Engineer: The target is a DUF2203 domain-containing protein from Actinomycetes, and the binder is a 74-residue minibinder.

Target sequence: MFTLAQARHLVATLRPRIDELIRLRADLAELRVDLAEHGISALGGLAEVKALEARLHAVLEEIHQHDIQVKGIAPVLLDFPGERGGRAVLWCWLEGDDEVRWYHRVECGFAGRRPV

Starting binder: SGNVWAFFDVNPEPGDEQLDMTLIGEVDDETIDFFALLIRIMVGIYFPDLDVDDFEITAEKNDDGNTVIVAKKQ

Here is the predicted structure of the unmutated complex.
């Protein structure tokens, strides 16, 4: 369970890994489109696909081990289980956020997001 | 292709090892193929003691008309 401050600290600590996740996802998407459409890519071939997949798995596993819920990877959406006003909440970090700025009640889902 | 959002639900059906990925936005076959790759990776994360090759991966429409990629252990 995370306080808002703890969630913010962990995002800051993991930011290089989150940024790597985003880059790996983007590279993999481009590589696969290139190979599917043209049979070749400036990013490489099947060996590079497998390497990107392995690195992506490793980065996601590292994030997951911190009890972070990975709710999406395109865009990256990270939920941090917490509590606010006696209610179970998820502190939310979405790709493009500079820090955790949103939360929602667990039972309300993403539609219930509001600023902290 | 515009924006596509991909969200996960782990074990949405009681009693099964299952991961759903809901795709929101304009989804074509290439998009489905890419996210089918990603769901295999996430199966490995959420079910580390299971073999991803034992999961059947299918695509279906939900009640809202969104594509859901379903990875379900056989």
């Amino acid at each position: 369970m995370f306080t808002l401050a703890q969630a913010r600290h962990l995002v800051a600590t993991l930011r290089p890994r989150i940024d790597e996740l985003i880059r790996l996802r983007a590279d993999l998407a481009e590589l696969r489109v290139d190979l599917a459409e043209h049979g070749i890519s400036a990013l490489g071939g099947l060996a590079e696909v497998k390497a990107l997949e392995a690195r992506l798995h490793a980065v996601l596993e590292e994030i997951h081990q911190h009890d972070i819920q990975v709710k999406g990877i395109a865009p990256v959406l990270l939920d941090f289980p917490g509590e606010r006003g006696g209610r179970a909440v998820l502190w939310c970090w979405l790709e493009g956020d500079d820090e955790v700025r949103w939360y929602h009640r667990v039972e309300c889902g993403f539609a219930g997001r509001r600023p902290v | 292709s515009g924006n596509v959002w991909a969200f996960f639900d782990v074990n949405p059906e009681p009693g099964d090892e299952q991961l759903d990925m809901t795709l929101i936005g304009e989804v074509d076959d290439e998009t489905i193929d890419f996210f089918a790759l990603l769901i295999r990776i996430m199966v490995g994360i959420y079910f580390p003691d299971l073999d991803v090759d034992d999961f059947e991966i299918t695509a279906e429409k939900n009640d809202d008309g969104n594509t859901v990629i379903v990875a379900k252990k056989q």

What is the site like?

Analyst: Its helical part mixes nonpolar target residues, including L28, L56 and L60, with R32, E53, H57, E61 and H64. Alongside lie strand residues Q69 to A74 and L77, and the loop residue P75. All structures and binding effects here are computed, and none has been measured.

Engineer: Round 1 makes W5V and F34W. W5, on the binder's first strand, contacts target P75, L94 and F110; F34, on its helix, meets target R25, L28, A29 and R32. How would you characterise the effect?

Analyst: Unfavourable: predicted binding suffers. The variant cannot be placed reliably, so lost packing at position 5 and crowding at 34 are only possibilities.

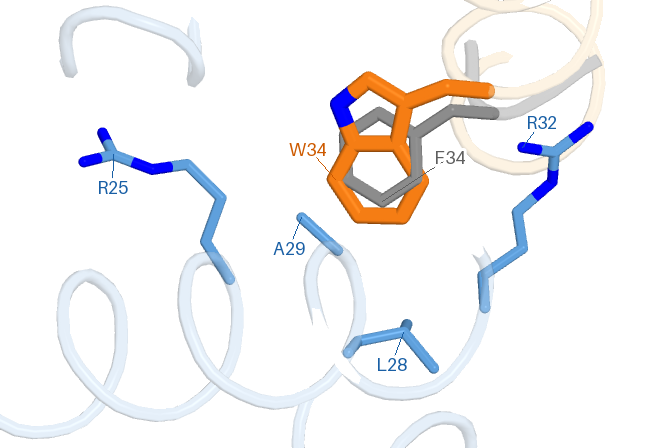
F34W beside target R25, L28, A29 and R32, with the old side chain gray, the new one orange and target residues blue. These views use one predicted model apiece and draw its polar contacts as dashes; the text counts only contacts that most of the models share.

Engineer: Round 2 tries A6E, L38A, G44P and Y46K. A6 and Y46 hydrogen-bond to the target backbone at A74 and V70 respectively, L38 meets target I73, and G44 grazes target H57. Is this favourable?

Analyst: No, it is predicted to be strongly unfavourable, with no dependable pose. Proline may disrupt the helix, though any of the four could contribute.

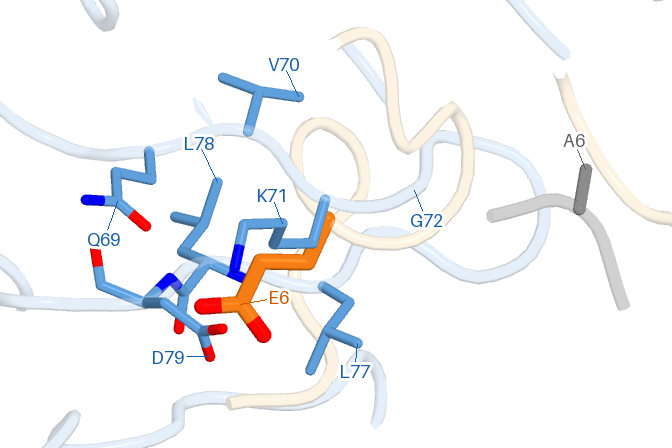
A6E near target K71, G72 and D79, with the variant laid onto the earlier design's pose.

Engineer: Round 3 combines V4S, F8W, E30H and I45L. On the target, V4 brushes A74 and P75, F8 lies along K71 to I73, E30 sits near like-charged E37, and I45 contacts H57, L60, E61 and H64. Does this compromise binding?

Analyst: Yes, it compromises predicted binding. The pose is uncertain, so contacts cannot tell us why.

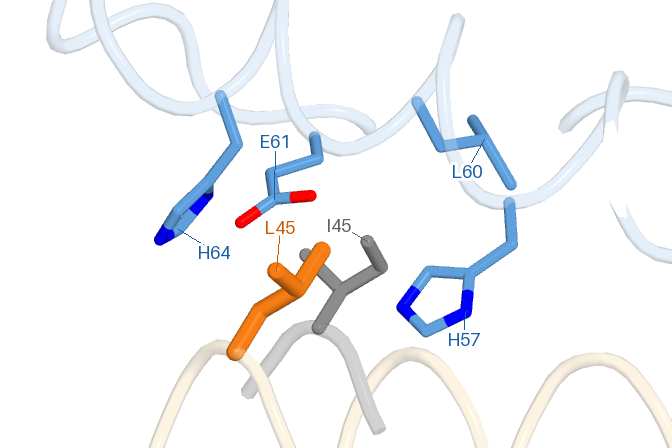
I45L among target H57, L60, E61 and H64.

Engineer: Round 4 brings F8N, D33E, L38F and I41K. F8 and L38 share target I73, D33 skims target R32, and I41 rests against target E53, L56 and H57. Good or bad for binding?

Analyst: Very bad, by prediction, and no clear pose emerges. Making positions 8 and 41 polar may sacrifice hydrophobic packing.

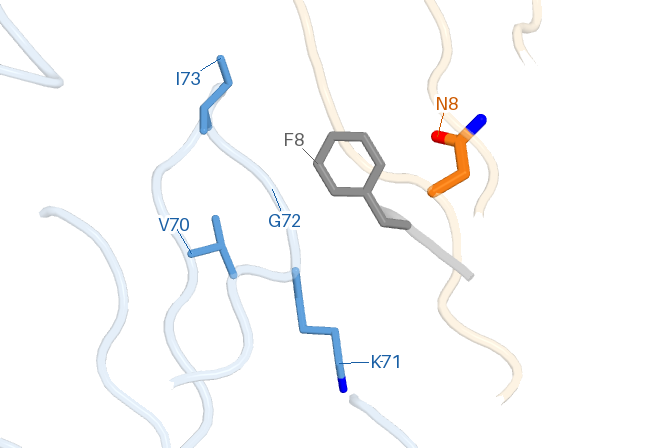
F8N beside target K71, G72 and I73.

Engineer: Round 5 pairs F34L with I41Y, changing the side chains against target L28 and L56 respectively. Does that reduce the binder's hold?

Analyst: Yes, the predicted hold is greatly reduced, and placement is unreliable. Leucine might cover too little, or tyrosine might be too bulky against the target helix.

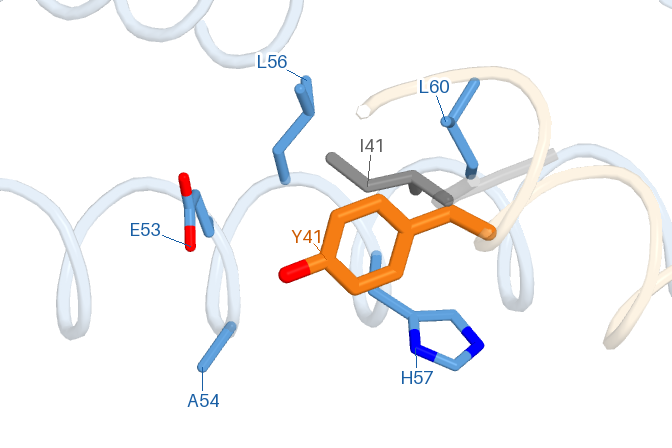
I41Y beside target E53, L56 and H57.

Engineer: Round 6 makes A6Q and F7E. A6 has its backbone bond to target A74, and F7 leans on target L77. Is the binder stickier?

Analyst: No, it is modelled as about equally sticky, so the start remains the running best. Q6 contacts target G72 and A74, while E7 only grazes target K71 and F110. The new packing may offset what is lost.

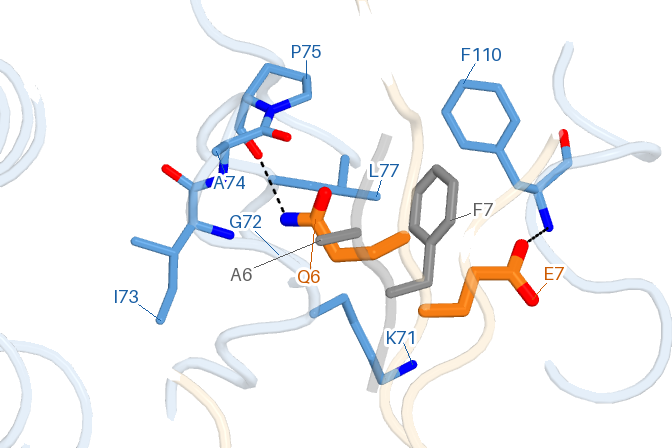
A6Q and F7E near target K71, G72, A74 and L77.

Engineer: Round 7 couples A6E with M42W. A6 pairs with target A74, and M42 sits against target L60 and V70. What is the effect?

Analyst: Unfavourable: computed binding suffers badly, without a trustworthy pose. Position 6 accepts glutamine in round 6, so glutamate's charge or tryptophan's bulk could be responsible.

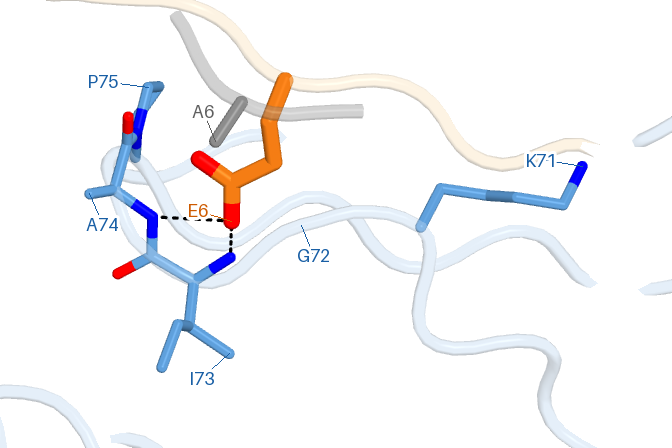
A6E near target G72, I73 and A74.

Engineer: Round 8 tries L37V and I45V. L37 touches target L28, R32 and E53; I45 touches target H57, L60, E61 and H64. Is that a favourable change?

Analyst: Yes, it is predicted to be favourable, and both mutations enter the running best. V37 keeps target E53, and V45 keeps target L60, E61 and H64. Shorter nonpolar side chains may let the helix settle more comfortably, though neither is tested alone.

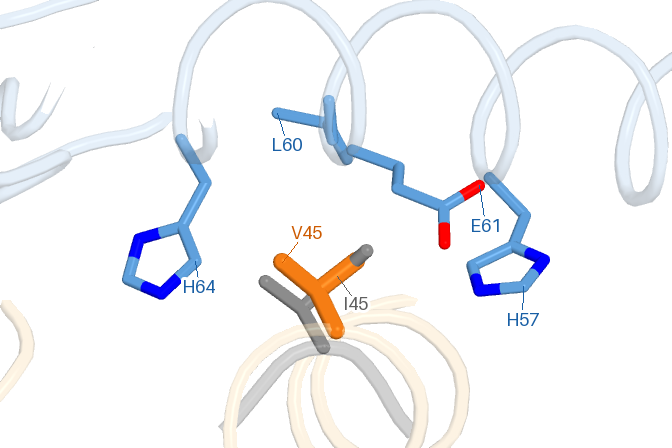
I45V among target H57, L60, E61 and H64.

Engineer: Round 9 makes W5Q and L50V. W5 covers target P75, L94 and F110, while L50, in a loop, has no steady partner. Is binding compromised?

Analyst: No, its predicted binding matches the running best, which stays. Q5 retains only target P75, and binder F35 gains target I73. The large ring appears dispensable.

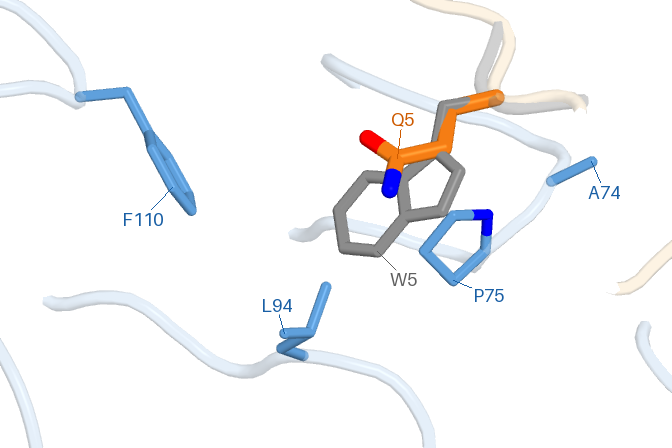
W5Q near target P75, L94 and F110.

Engineer: Round 10 combines W5Q, D16N, G44M and D49K. W5 has those same partners, G44 skims target H57, and neither loop aspartate has a lasting contact. Good or bad?

Analyst: Very bad in the prediction, with no reliable pose. Since W5Q is tolerated in round 9, methionine's bulk or the altered loop charges seem likelier causes.

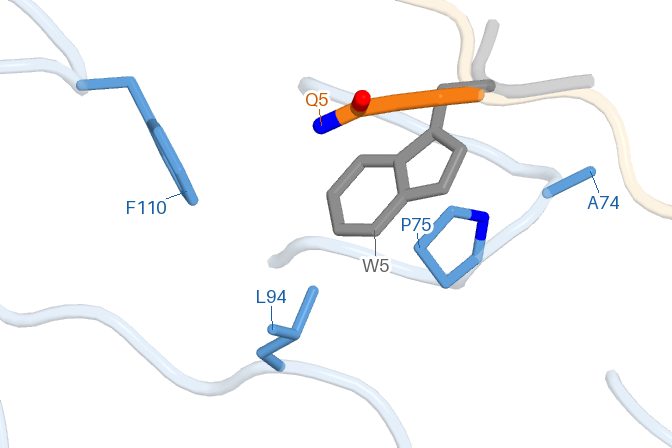
W5Q near target P75, L94 and F110, with the variant laid onto the earlier design's pose.

Engineer: Round 11 makes N11Y and E30D. Neither old residue steadily touches the target in the running best. Is the hold reduced?

Analyst: No, the predicted hold becomes firmer, and both carry forward. Y11 hydrogen-bonds to target H64 and lies against target Q69 and K71, while D30 has no steady partner. Tyrosine may extend the interface, but its contribution is not isolated.

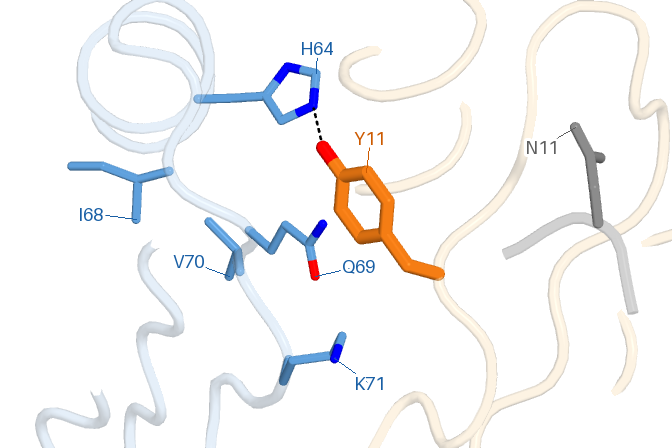
N11Y near target H64, Q69 and K71, with the old binder laid onto the new pose.

Engineer: Round 12 tries F8W and F35M. F8 contacts target K71 and shares a backbone bond with it; F35 meets target A74. Does this make the binder stickier?

Analyst: No, it is modelled as less sticky. Those contacts persist, and binder W5 and F34 even gain target F110 and R25 respectively, so contacts do not explain the decline.

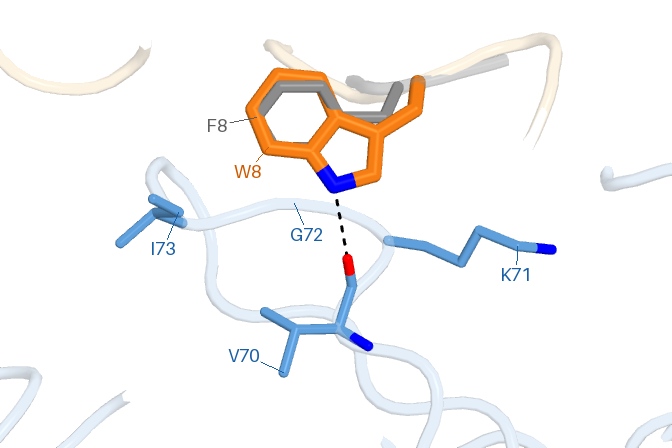
F8W beside target K71, G72 and I73.

Engineer: Round 13 pairs M42W with V45N. M42 now contacts target L60, V70 and I73, and V45 contacts target H57, L60, E61 and H64. Characterise the effect.

Analyst: Unfavourable: predicted binding suffers greatly. W42 keeps the same partners. N45 hydrogen-bonds to target H57 and the backbone of H57 and E61, while binder Y11 loses its bond to target H64. The new bonds may not repay the cost of burying an amide, or tryptophan may crowd the interface.

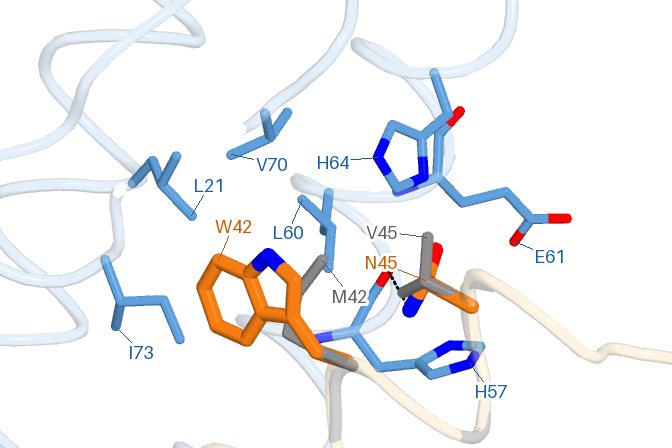
V45N and M42W among target H57, L60, E61, V70 and I73.

Engineer: Round 14 makes Y11N and P14D. Y11 engages target H64, Q69 and K71; P14 has no regular partner. Is this favourable?

Analyst: No, the prediction is unfavourable. Neither new loop residue holds a contact, and binder M42 loses target I73. Losing tyrosine may matter in this particular design, or replacing proline may loosen the loop.

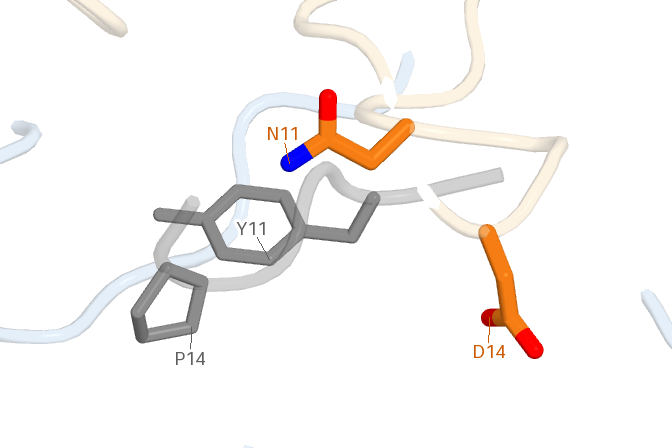
Y11N and P14D, with the old binder laid onto the new pose and no target residue close enough to draw.

Engineer: Round 15 tries F8I and T31D. F8 bonds and packs with target K71, while T31 has no steady contact. Does this compromise binding?

Analyst: No, it is a predicted improvement and becomes the running best. I8 keeps both interactions. Target I73 gains a backbone bond with binder A6 and packing from binder M21 and F35, although binder W5 loses target L94 and binder M42 eases off target L60 and V70. Isoleucine suits strands and may improve their pairing, but T31D could contribute too.

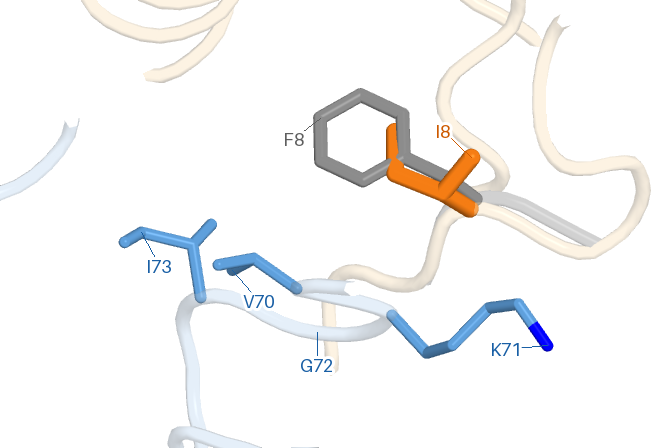
F8I beside target K71, G72 and I73.

Engineer: Round 16 brings I39T and G44Q to the helix. I39 lacks a steady partner, and G44 brushes target H57. Good or bad?

Analyst: Neither, by prediction, so the running best stands. Q44 settles against target H57, but binder V45 loses that contact and binder I8 loses its packing with target K71. These shifts may cancel.

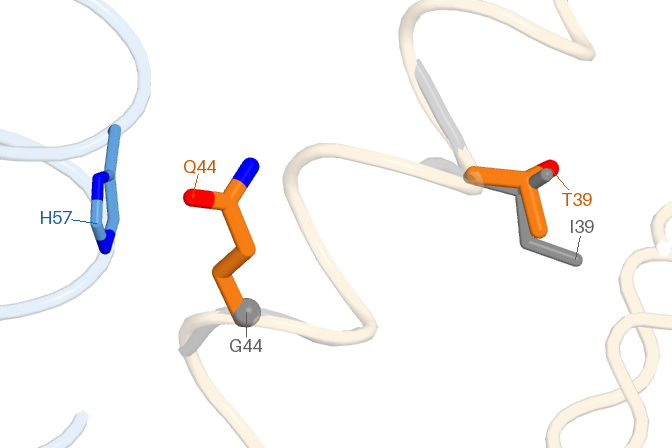
G44Q and I39T, shown with target H57.

Engineer: Round 17 pairs W5Q with Y11N. W5 rests on target P75, and Y11 engages target H64, Q69 and K71. Does the hold weaken?

Analyst: No, the computed hold is about the same, and the running best stays. Q5 keeps target P75, N11 has no steady partner, and binder M21 loses target I73. Possibly in compensation, binder I8 gains target G72 and binder M42 regains target L60 and V70.

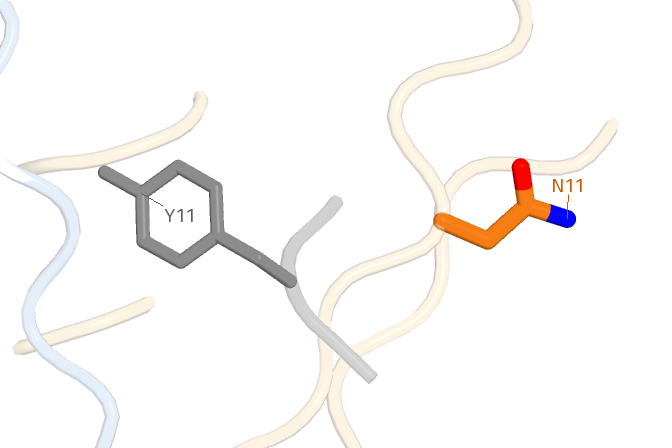
Y11N, with the old binder laid onto the new pose and no target residue near enough to show.

Engineer: Round 18 combines W5I, I41M, M42F and G44T. On the target, W5 meets P75, I41 meets E53, L56 and H57, M42 grazes L60 and V70, and G44 grazes H57. Any stickier?

Analyst: No, it is predicted to be far less sticky. I5 and M41 keep their partners, F42 contacts target L60, V70 and I73, and T44 hydrogen-bonds to target H57. However, binder A6 and M21 lose target I73, and binder V45 loses target H57. A rigid ring at 42 might displace its neighbours, consistent with both M42W variants, though it is never isolated.

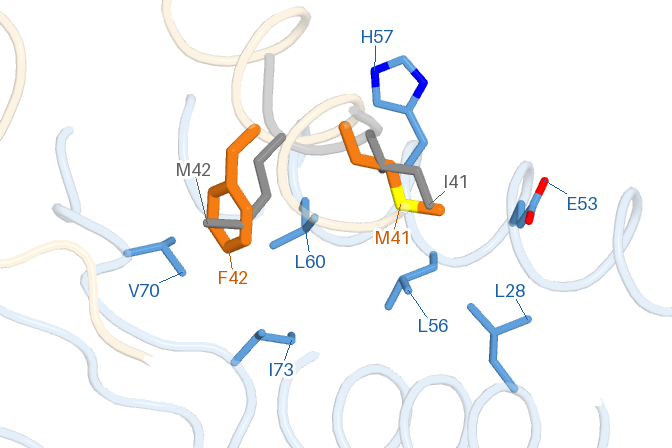
I41M and M42F among target E53, L56, H57, L60, V70 and I73.

Engineer: Round 19 joins W5Q, Y11N, I39T and G44Q. W5 touches target P75, Y11 engages target H64, Q69 and K71, I39 has no steady partner, and G44 skims target H57. What is the effect?

Analyst: Favourable: predicted binding improves, and all four are kept. Q5 retains target P75, Q44 takes over target H57 from binder V45, and N11 and T39 have no lasting contacts. Binder I8 gains target G72, and binder M42 recovers target L60 and V70. Each pair is neutral separately, in rounds 16 and 17, so their packing changes may complement each other.

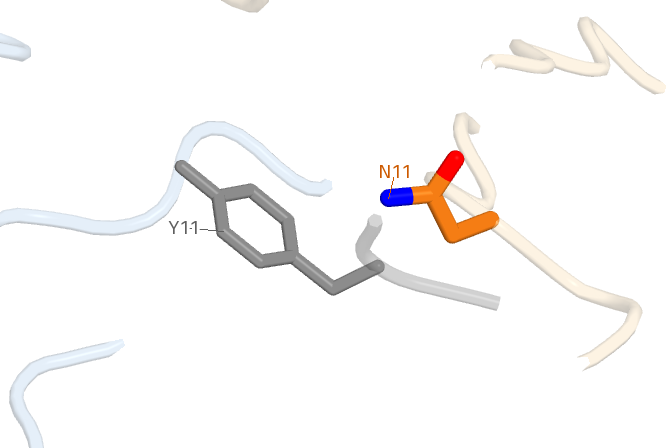
Y11N, with the old binder laid onto the new pose and no target residue within drawing range.

Engineer: Which design is best overall?

Analyst: The round 19 design, which has a confidently modelled interface and far better predicted binding than the start. It carries W5Q, F8I, E30D, T31D, L37V, I39T, G44Q and I45V.

Its sequence: SGNVQAFIDVNPEPGDEQLDMTLIGEVDDDDIDFFAVLTRIMVQVYFPDLDVDDFEITAEKNDDGNTVIVAKKQ

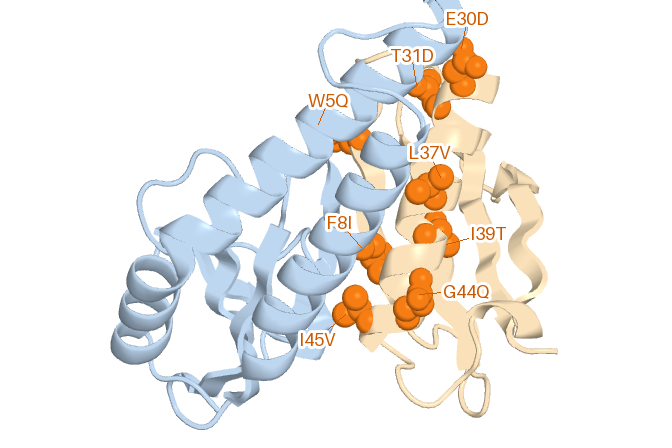
The whole final complex, with the target pale blue, the binder pale orange and side chains that differ from the start as orange spheres.

Engineer: What does this target want from a binder?

Analyst: The predictions favour a paired strand beside a largely hydrophobic helix face. On the strand, binder A6 makes backbone bonds with target I73 and A74, and binder I8 with target K71. Isoleucine at 8 features in the best design, whereas the tryptophan and asparagine variants fare worse. Glutamine suffices at 5, and tyrosine at 11 is optional.

On the helix, the favoured arrangement puts aromatic F34 against target L28, A29 and R32, nonpolar F35 and L38 against target I73, I41 against target L56, and flexible M42 against target L60 and V70. Compact valines suit binder positions 37 and 45, Q44 reaches target H57, and Y46 hydrogen-bonds to the backbone of target V70.

The predictions argue against lysine or tyrosine at binder position 41, aromatics at 42, proline, methionine or threonine at 44, asparagine at 45 and glutamate at 6. Each appears only alongside other mutations, so these warnings are inferences.